Substitutions in a minibinder against Chironomini lysozyme

A loop tyrosine stood out in the binding site on this lysozyme from Chironomini midges: both helices of the 74-residue starting minibinder leaned against it.

Target sequence: MAFLKFFVLTILINCVNSEFYLSNLNATCLRCLCEGLTNCDVTRGCIDEYCGPFYISRIYWADAGKIVFNEDNPNRENAFSDCARDYQCSTRIVTNHMIKYAKDCNNDQVVDCLDYAAIHLNGFINCHIDLETLSYGKDFLDRFRKCKLY

Starting binder: NHDEEVIILLIQLAMLIIELKKLQKQYKEVEKKFFKAKDFEDFEKYLEQMDILGKMIQINQILIKKKIIQIQNQ

Predicted complex (target, then binder):
């Protein structure tokens, strides 16, 4: 029995893949993210090379897969800023970033909207740093916590 | 008896894994639609569907891990 148990259990475990599946990154979370970042200011444009309501840099955009408007060309000079300044287009940038990098921060743990905020603000390498310990993190959290995540 | 209990637990684990595979397939189908969505209504719809399926996958993965531990402790 012990040998059969081990054999069958090993077969079953090998049937389980460990792919990351996005959860808790929904319309409400994305709105709360931009509230915390810029008060969801779709009119702000680009300030200090960070663009749009999600405060997106060109490096962030490139890492997320150079998402652009339909029929646009990622090599066009304003393709990045046009997408980053548009709420709908920029949510695709943010979502692609999280699909790419949230798995590196989550070691099979449940990821919530605060975790996505940490990834966005601190990057995937530093995503475990508590936002409460950072001055810009405290500023973000002041607006983020006023946002209803349910 | 003990041997029957272990066999039942292994069957239960197999059923959880089948459910996981079904959910993962559904998620990937919705994810493809999400990346192709052109209007805001479709973006929100597919993102919500991915959120629901992702939560169901995470719950199922937790149940699988617990079942594996239960079997190992037998």

Every structure and effect on binding described here came from computation, not experiment. Each variant carried substitutions in the binder and was compared with the parent sequence, the best design up to that point.

1. The variant with glutamine 24 to arginine and phenylalanine 43 to lysine seemed, in prediction, to bind far less strongly than the parent sequence. Gln24, in the first helix, had hydrogen-bonded to target Asn17 and rested on Tyr21, while Phe43, in the second, had lain against target Gln88. The variant could not be placed reliably on the target, so the role of either new positive charge remained unclear.

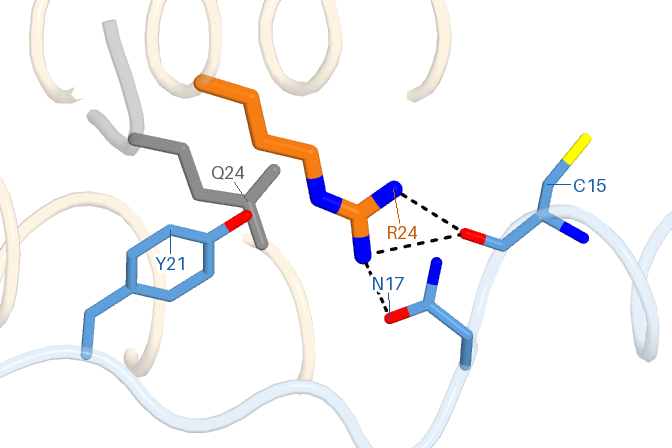
Glutamine 24 to arginine beside target Asn17 and Tyr21, with the old side chain gray, the new one orange and target residues blue. Dashes in these pictures mark polar contacts in a single prediction; the description keeps to bonds found in a majority of the models.

2. Changing lysine 55 to leucine and glutamine 58 to phenylalanine was likely a setback for predicted binding. Position 55 stayed peripheral. Phe58 reached target Val110 but gave up glutamine's hydrogen bond to target Ser23, suggesting that a nonpolar contact was a poor trade beside this loop.

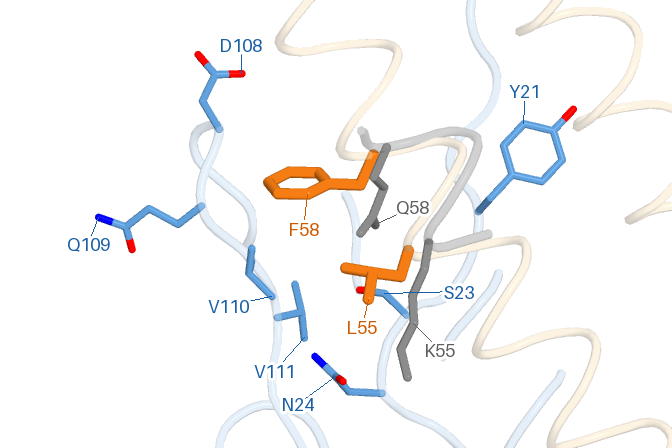
Glutamine 58 to phenylalanine and lysine 55 to leucine, with target Ser23, Asn24 and Val110.

3. Lysine 55 to histidine with glutamine 74 to tryptophan probably left modelled binding about as tight as before. His55 met target Ser23 and hydrogen-bonded to Asn24, both of which lysine had only grazed, while the binder's terminal residue still hardly reached target Lys5. Other contacts came and went, and the parent sequence was retained.

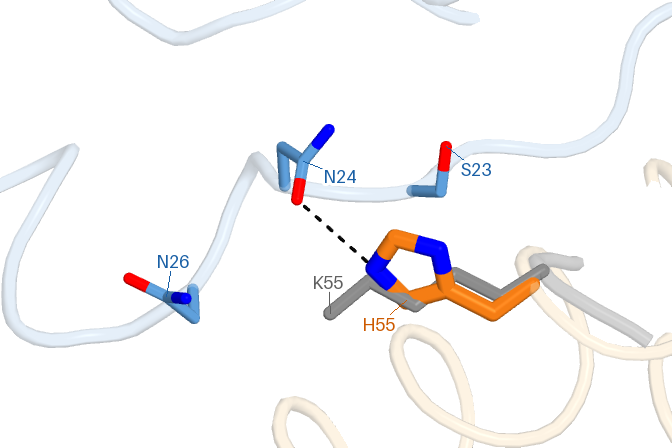
Lysine 55 to histidine, with target Ser23, Asn24 and Asn26.

4. With glutamate 31 to aspartate and lysine 55 to valine, computed binding appeared much weaker. Glu31 had only skimmed target Ile99, and Lys55 the target loop around Asn24, so their contacts did not explain the result. No dependable complex emerged, possibly because both new residues favor helices less.

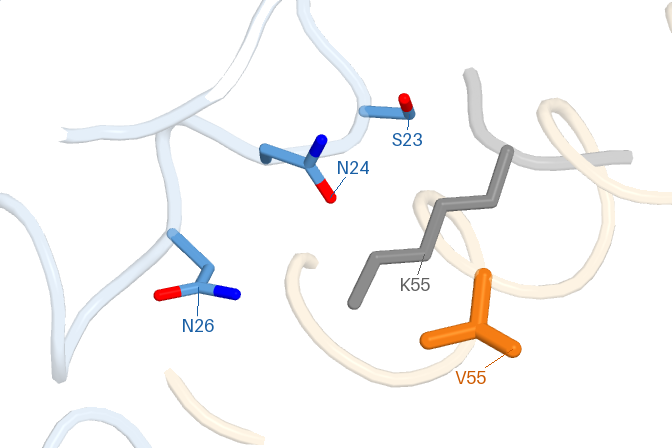
Lysine 55 to valine, with target Ser23, Asn24 and Asn26.

5. Combining lysine 21 to tyrosine, lysine 38 to asparagine and aspartate 51 to glutamate was predicted to be a large setback. Lys21 had hydrogen-bonded to the backbone of target Cys15, and Lys38 was marginal. Asp51 had bonded to target Asn26 and the Asn24 backbone, an arrangement that a longer side chain might upset, but the variant's placement was too uncertain to tell.

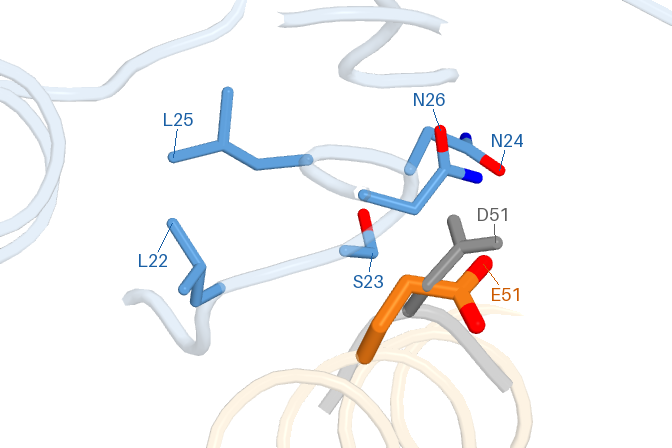
Aspartate 51 to glutamate, with the target loop from Leu22 to Asn26.

6. Tyrosine 27 to asparagine with isoleucine 71 to valine probably left predicted affinity about the same, and neither was kept. Asn27 still touched target Tyr21 but lost tyrosine's packing and backbone hydrogen bond with target Leu22. Val71, a smaller branched residue, preserved the contacts with target Lys5 and Leu9.

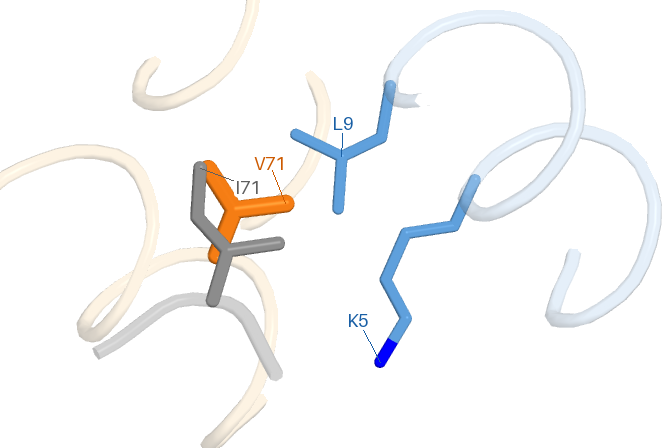
Isoleucine 71 to valine, with target Lys5 and Leu9.

7. The variant with lysine 38 to leucine and glutamine 58 to asparagine seemed to bind more strongly in the model, and became the parent sequence. Leu38, in the binder's connecting loop, only brushed target Asn70 and Arg92. Asn58 kept the hydrogen bond to target Ser23. A shorter amide may be easier to hold in place, though the contacts did not clearly account for the gain.

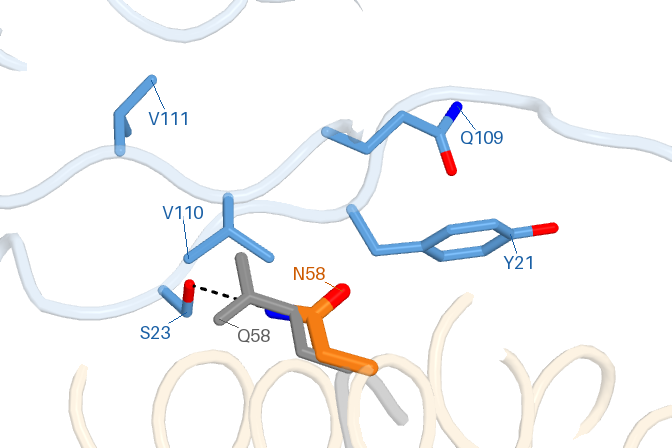
Glutamine 58 to asparagine, with target Tyr21, Ser23 and Val110.

8. Leucine 20 to glutamine with lysine 28 to glutamate was likely a wash for computed binding, and the pair was set aside. Position 20 exchanged a faint contact with target Val16 for one with Asn17. Reversing the charge at position 28 removed a salt bridge to target Glu19 and loosened contact with Tyr21, suggesting that the bridge contributed little.

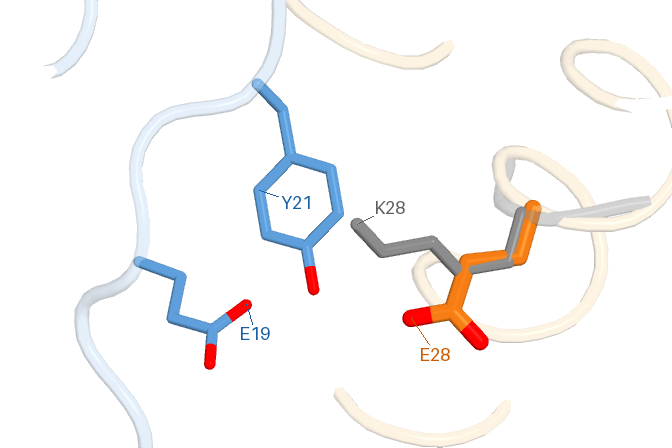
Lysine 28 to glutamate, with target Glu19 and Tyr21.

9. Together, alanine 37 to proline, phenylalanine 43 to glutamine and glutamine 61 to lysine probably tightened modelled binding, and all were carried forward. Position 37 moved its backbone hydrogen bond from target Arg92 to Asn70, with proline resting against Arg92. Where Phe43 had simply leaned on target Thr91, Gln43 hydrogen-bonded to target Gln88, Thr91 and Arg92, a polar patch that plausibly suited an amide. Lys61 replaced glancing contacts with hydrogen bonds to the target backbone at Val16 and Glu19. No substitution could be credited alone.

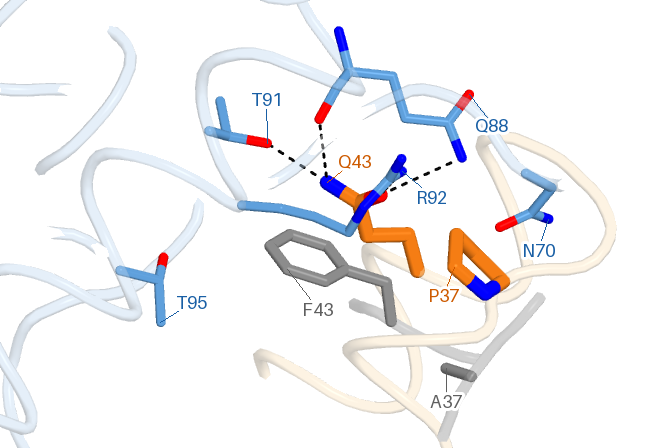
Phenylalanine 43 to glutamine and alanine 37 to proline, with target Asn70, Gln88, Thr91 and Arg92.

10. The variant with leucine 13 to isoleucine, glutamate 31 to glycine and isoleucine 57 to valine appeared, by prediction, to bind less strongly. Ile13 engaged target Leu12 more fully and Val57 stayed on target Tyr21, but Gly31 lost the contact with target Ile99. Glycine may also have loosened the first helix.

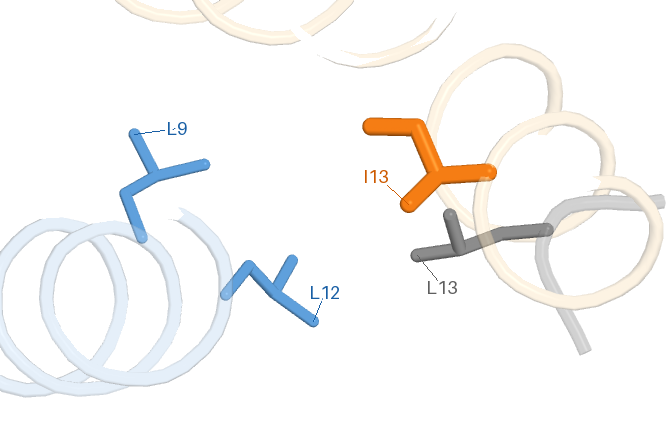
Leucine 13 to isoleucine, with target Leu9 and Leu12.

11. Glutamine 24 to methionine with phenylalanine 34 to leucine was likely a major setback for predicted affinity. Met24 lay on target Tyr21 as glutamine had. Phe34 had covered target Arg92 and Thr95, whereas Leu34 only grazed target Asn96, and the binder's neighboring Phe35 and Pro37 also lost contacts. The broad ring may have helped seat this end of the binder.

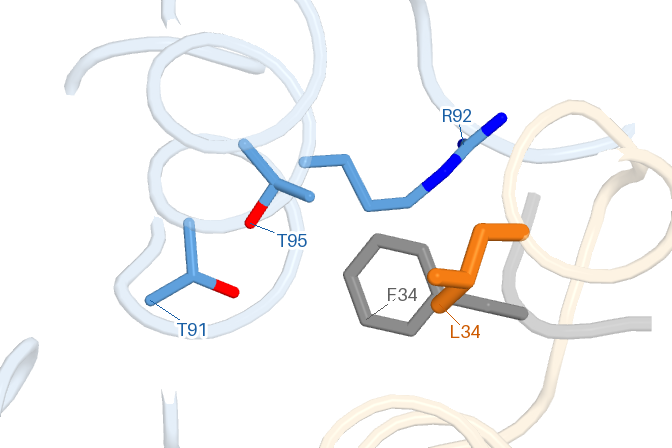
Phenylalanine 34 to leucine, with target Thr91, Arg92 and Thr95.

12. Leucine 13 to glutamine, phenylalanine 35 to leucine and phenylalanine 40 to glutamine probably left computed binding far looser. Gln13 settled against target Leu12. Phe35 had spanned target Ile67, Arg92, Asn96 and Ile99, but leucine merely skirted the latter two. Gln40 lost the contact with target Tyr87 and a backbone hydrogen bond to Gln88. Reduced aromatic packing was a plausible cause.

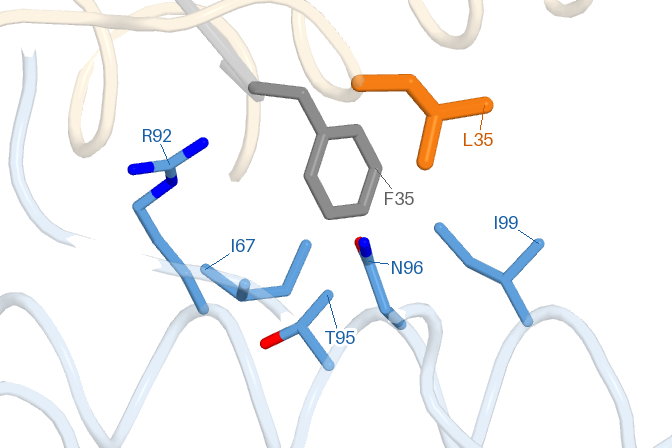
Phenylalanine 35 to leucine, with target Ile67, Arg92, Asn96 and Ile99.

13. With glutamine 43 to tyrosine and glutamine 72 to methionine, predicted binding seemed much weaker. Met72 retained the contacts with target Phe6 and Leu9. Tyr43 hydrogen-bonded to target Thr91 but no longer to Gln88 or Arg92, suggesting that a rigid ring could not reproduce the amide's network.

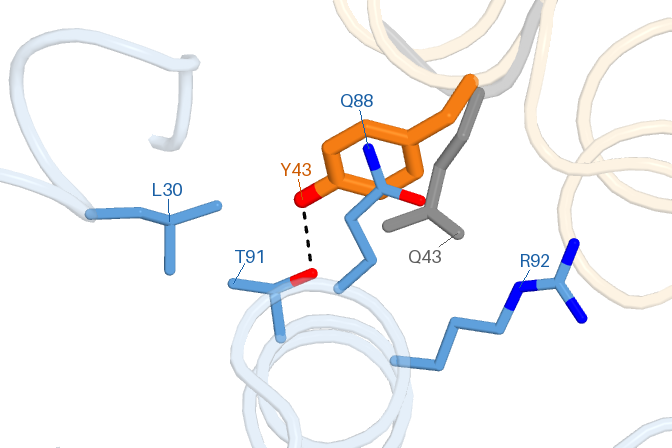
Glutamine 43 to tyrosine, with target Gln88, Thr91 and Arg92.

14. Valine 30 to alanine with leucine 38 to lysine was likely an improvement in modelled binding, and this variant became the parent sequence. Neither position held a consistent target contact before or after, so the interface offered no explanation. Alanine's preference for helices, or the return of a charged residue to the loop, might have helped.

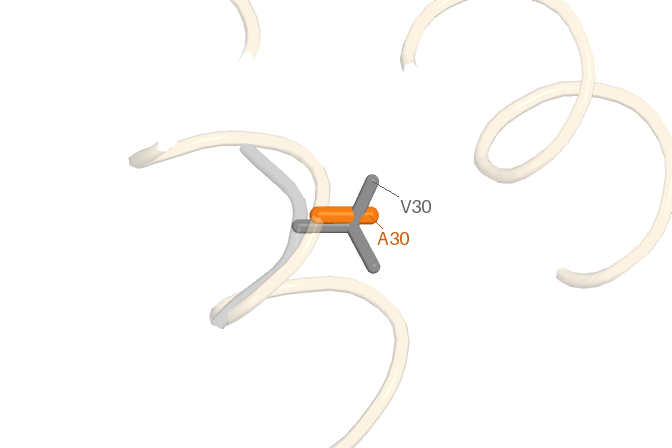
Valine 30 to alanine, with no target residue near enough to be drawn.

15. Leucine 47 to lysine with aspartate 51 to glutamate probably weakened predicted binding greatly. Both original residues had rested against target Asn26, with Asp51 also hydrogen-bonding to it and to the target's Asn24 backbone. As in variant 5, no trustworthy arrangement was found. This cast suspicion on the shared Glu51, although it was never tried alone.

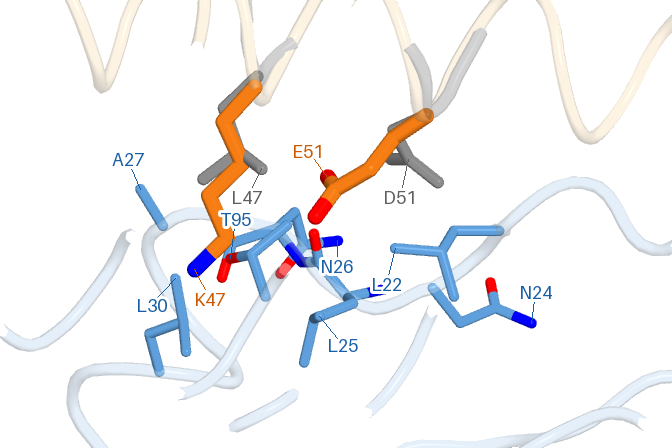
Aspartate 51 to glutamate and leucine 47 to lysine, overlaid on the parent sequence's pose, with target Asn24, Asn26 and Ala27.

16. The variant with glutamine 24 to methionine and isoleucine 71 to valine seemed, as modelled, to bind about as strongly as the parent sequence, which was retained. Met24 kept the contact with target Tyr21, and Val71 that with target Leu9. This tolerance of methionine pointed to Leu34 as the likelier problem in variant 11.

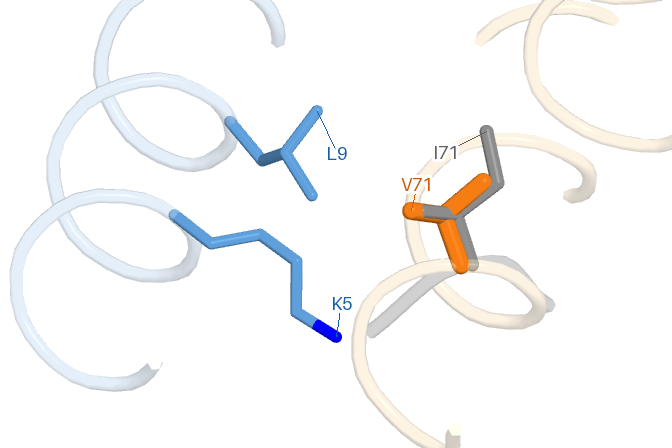
Isoleucine 71 to valine, with target Lys5 and Leu9.

The best design was variant 14, predicted to bind far better than the starting binder. It differed from the start by Ala30, Pro37, Gln43, Asn58 and Lys61.

Final binder: NHDEEVIILLIQLAMLIIELKKLQKQYKEAEKKFFKPKDFEDQEKYLEQMDILGKMININKILIKKKIIQIQNQ

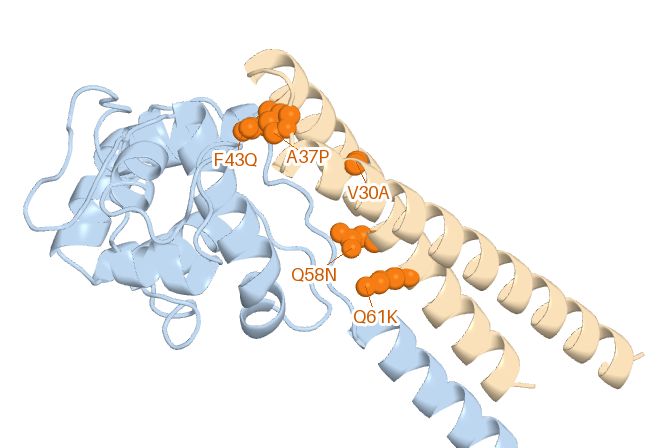
The final complex, with the target pale blue, the binder pale orange and side chains that differ from the start as orange spheres.

The predictions favored aromatic packing combined with well-placed polar groups. Against the target helix running through Tyr87 to Ile99, they preferred phenylalanines at binder positions 34, 35 and 40 and a hydrogen-bonding glutamine at 43, with Pro37 in the adjoining loop. Along target Ser23 to Asn26, they preferred the binder's short polar Asp51 and Asn58. Binder positions 24, 27, 28 and 57 surrounded target Tyr21 and tolerated some variation. Binder Lys61 reached the target backbone, while Ile64, Ile68 and Ile71 supplied nonpolar surface for the target's N-terminal helix.

Because substitutions always came in groups, these preferences were inferences. With that caveat, the predictions argued against leucine at binder positions 34 or 35, rings at 43 or 58, a longer acid at 51, and residues that favor helices poorly at 31.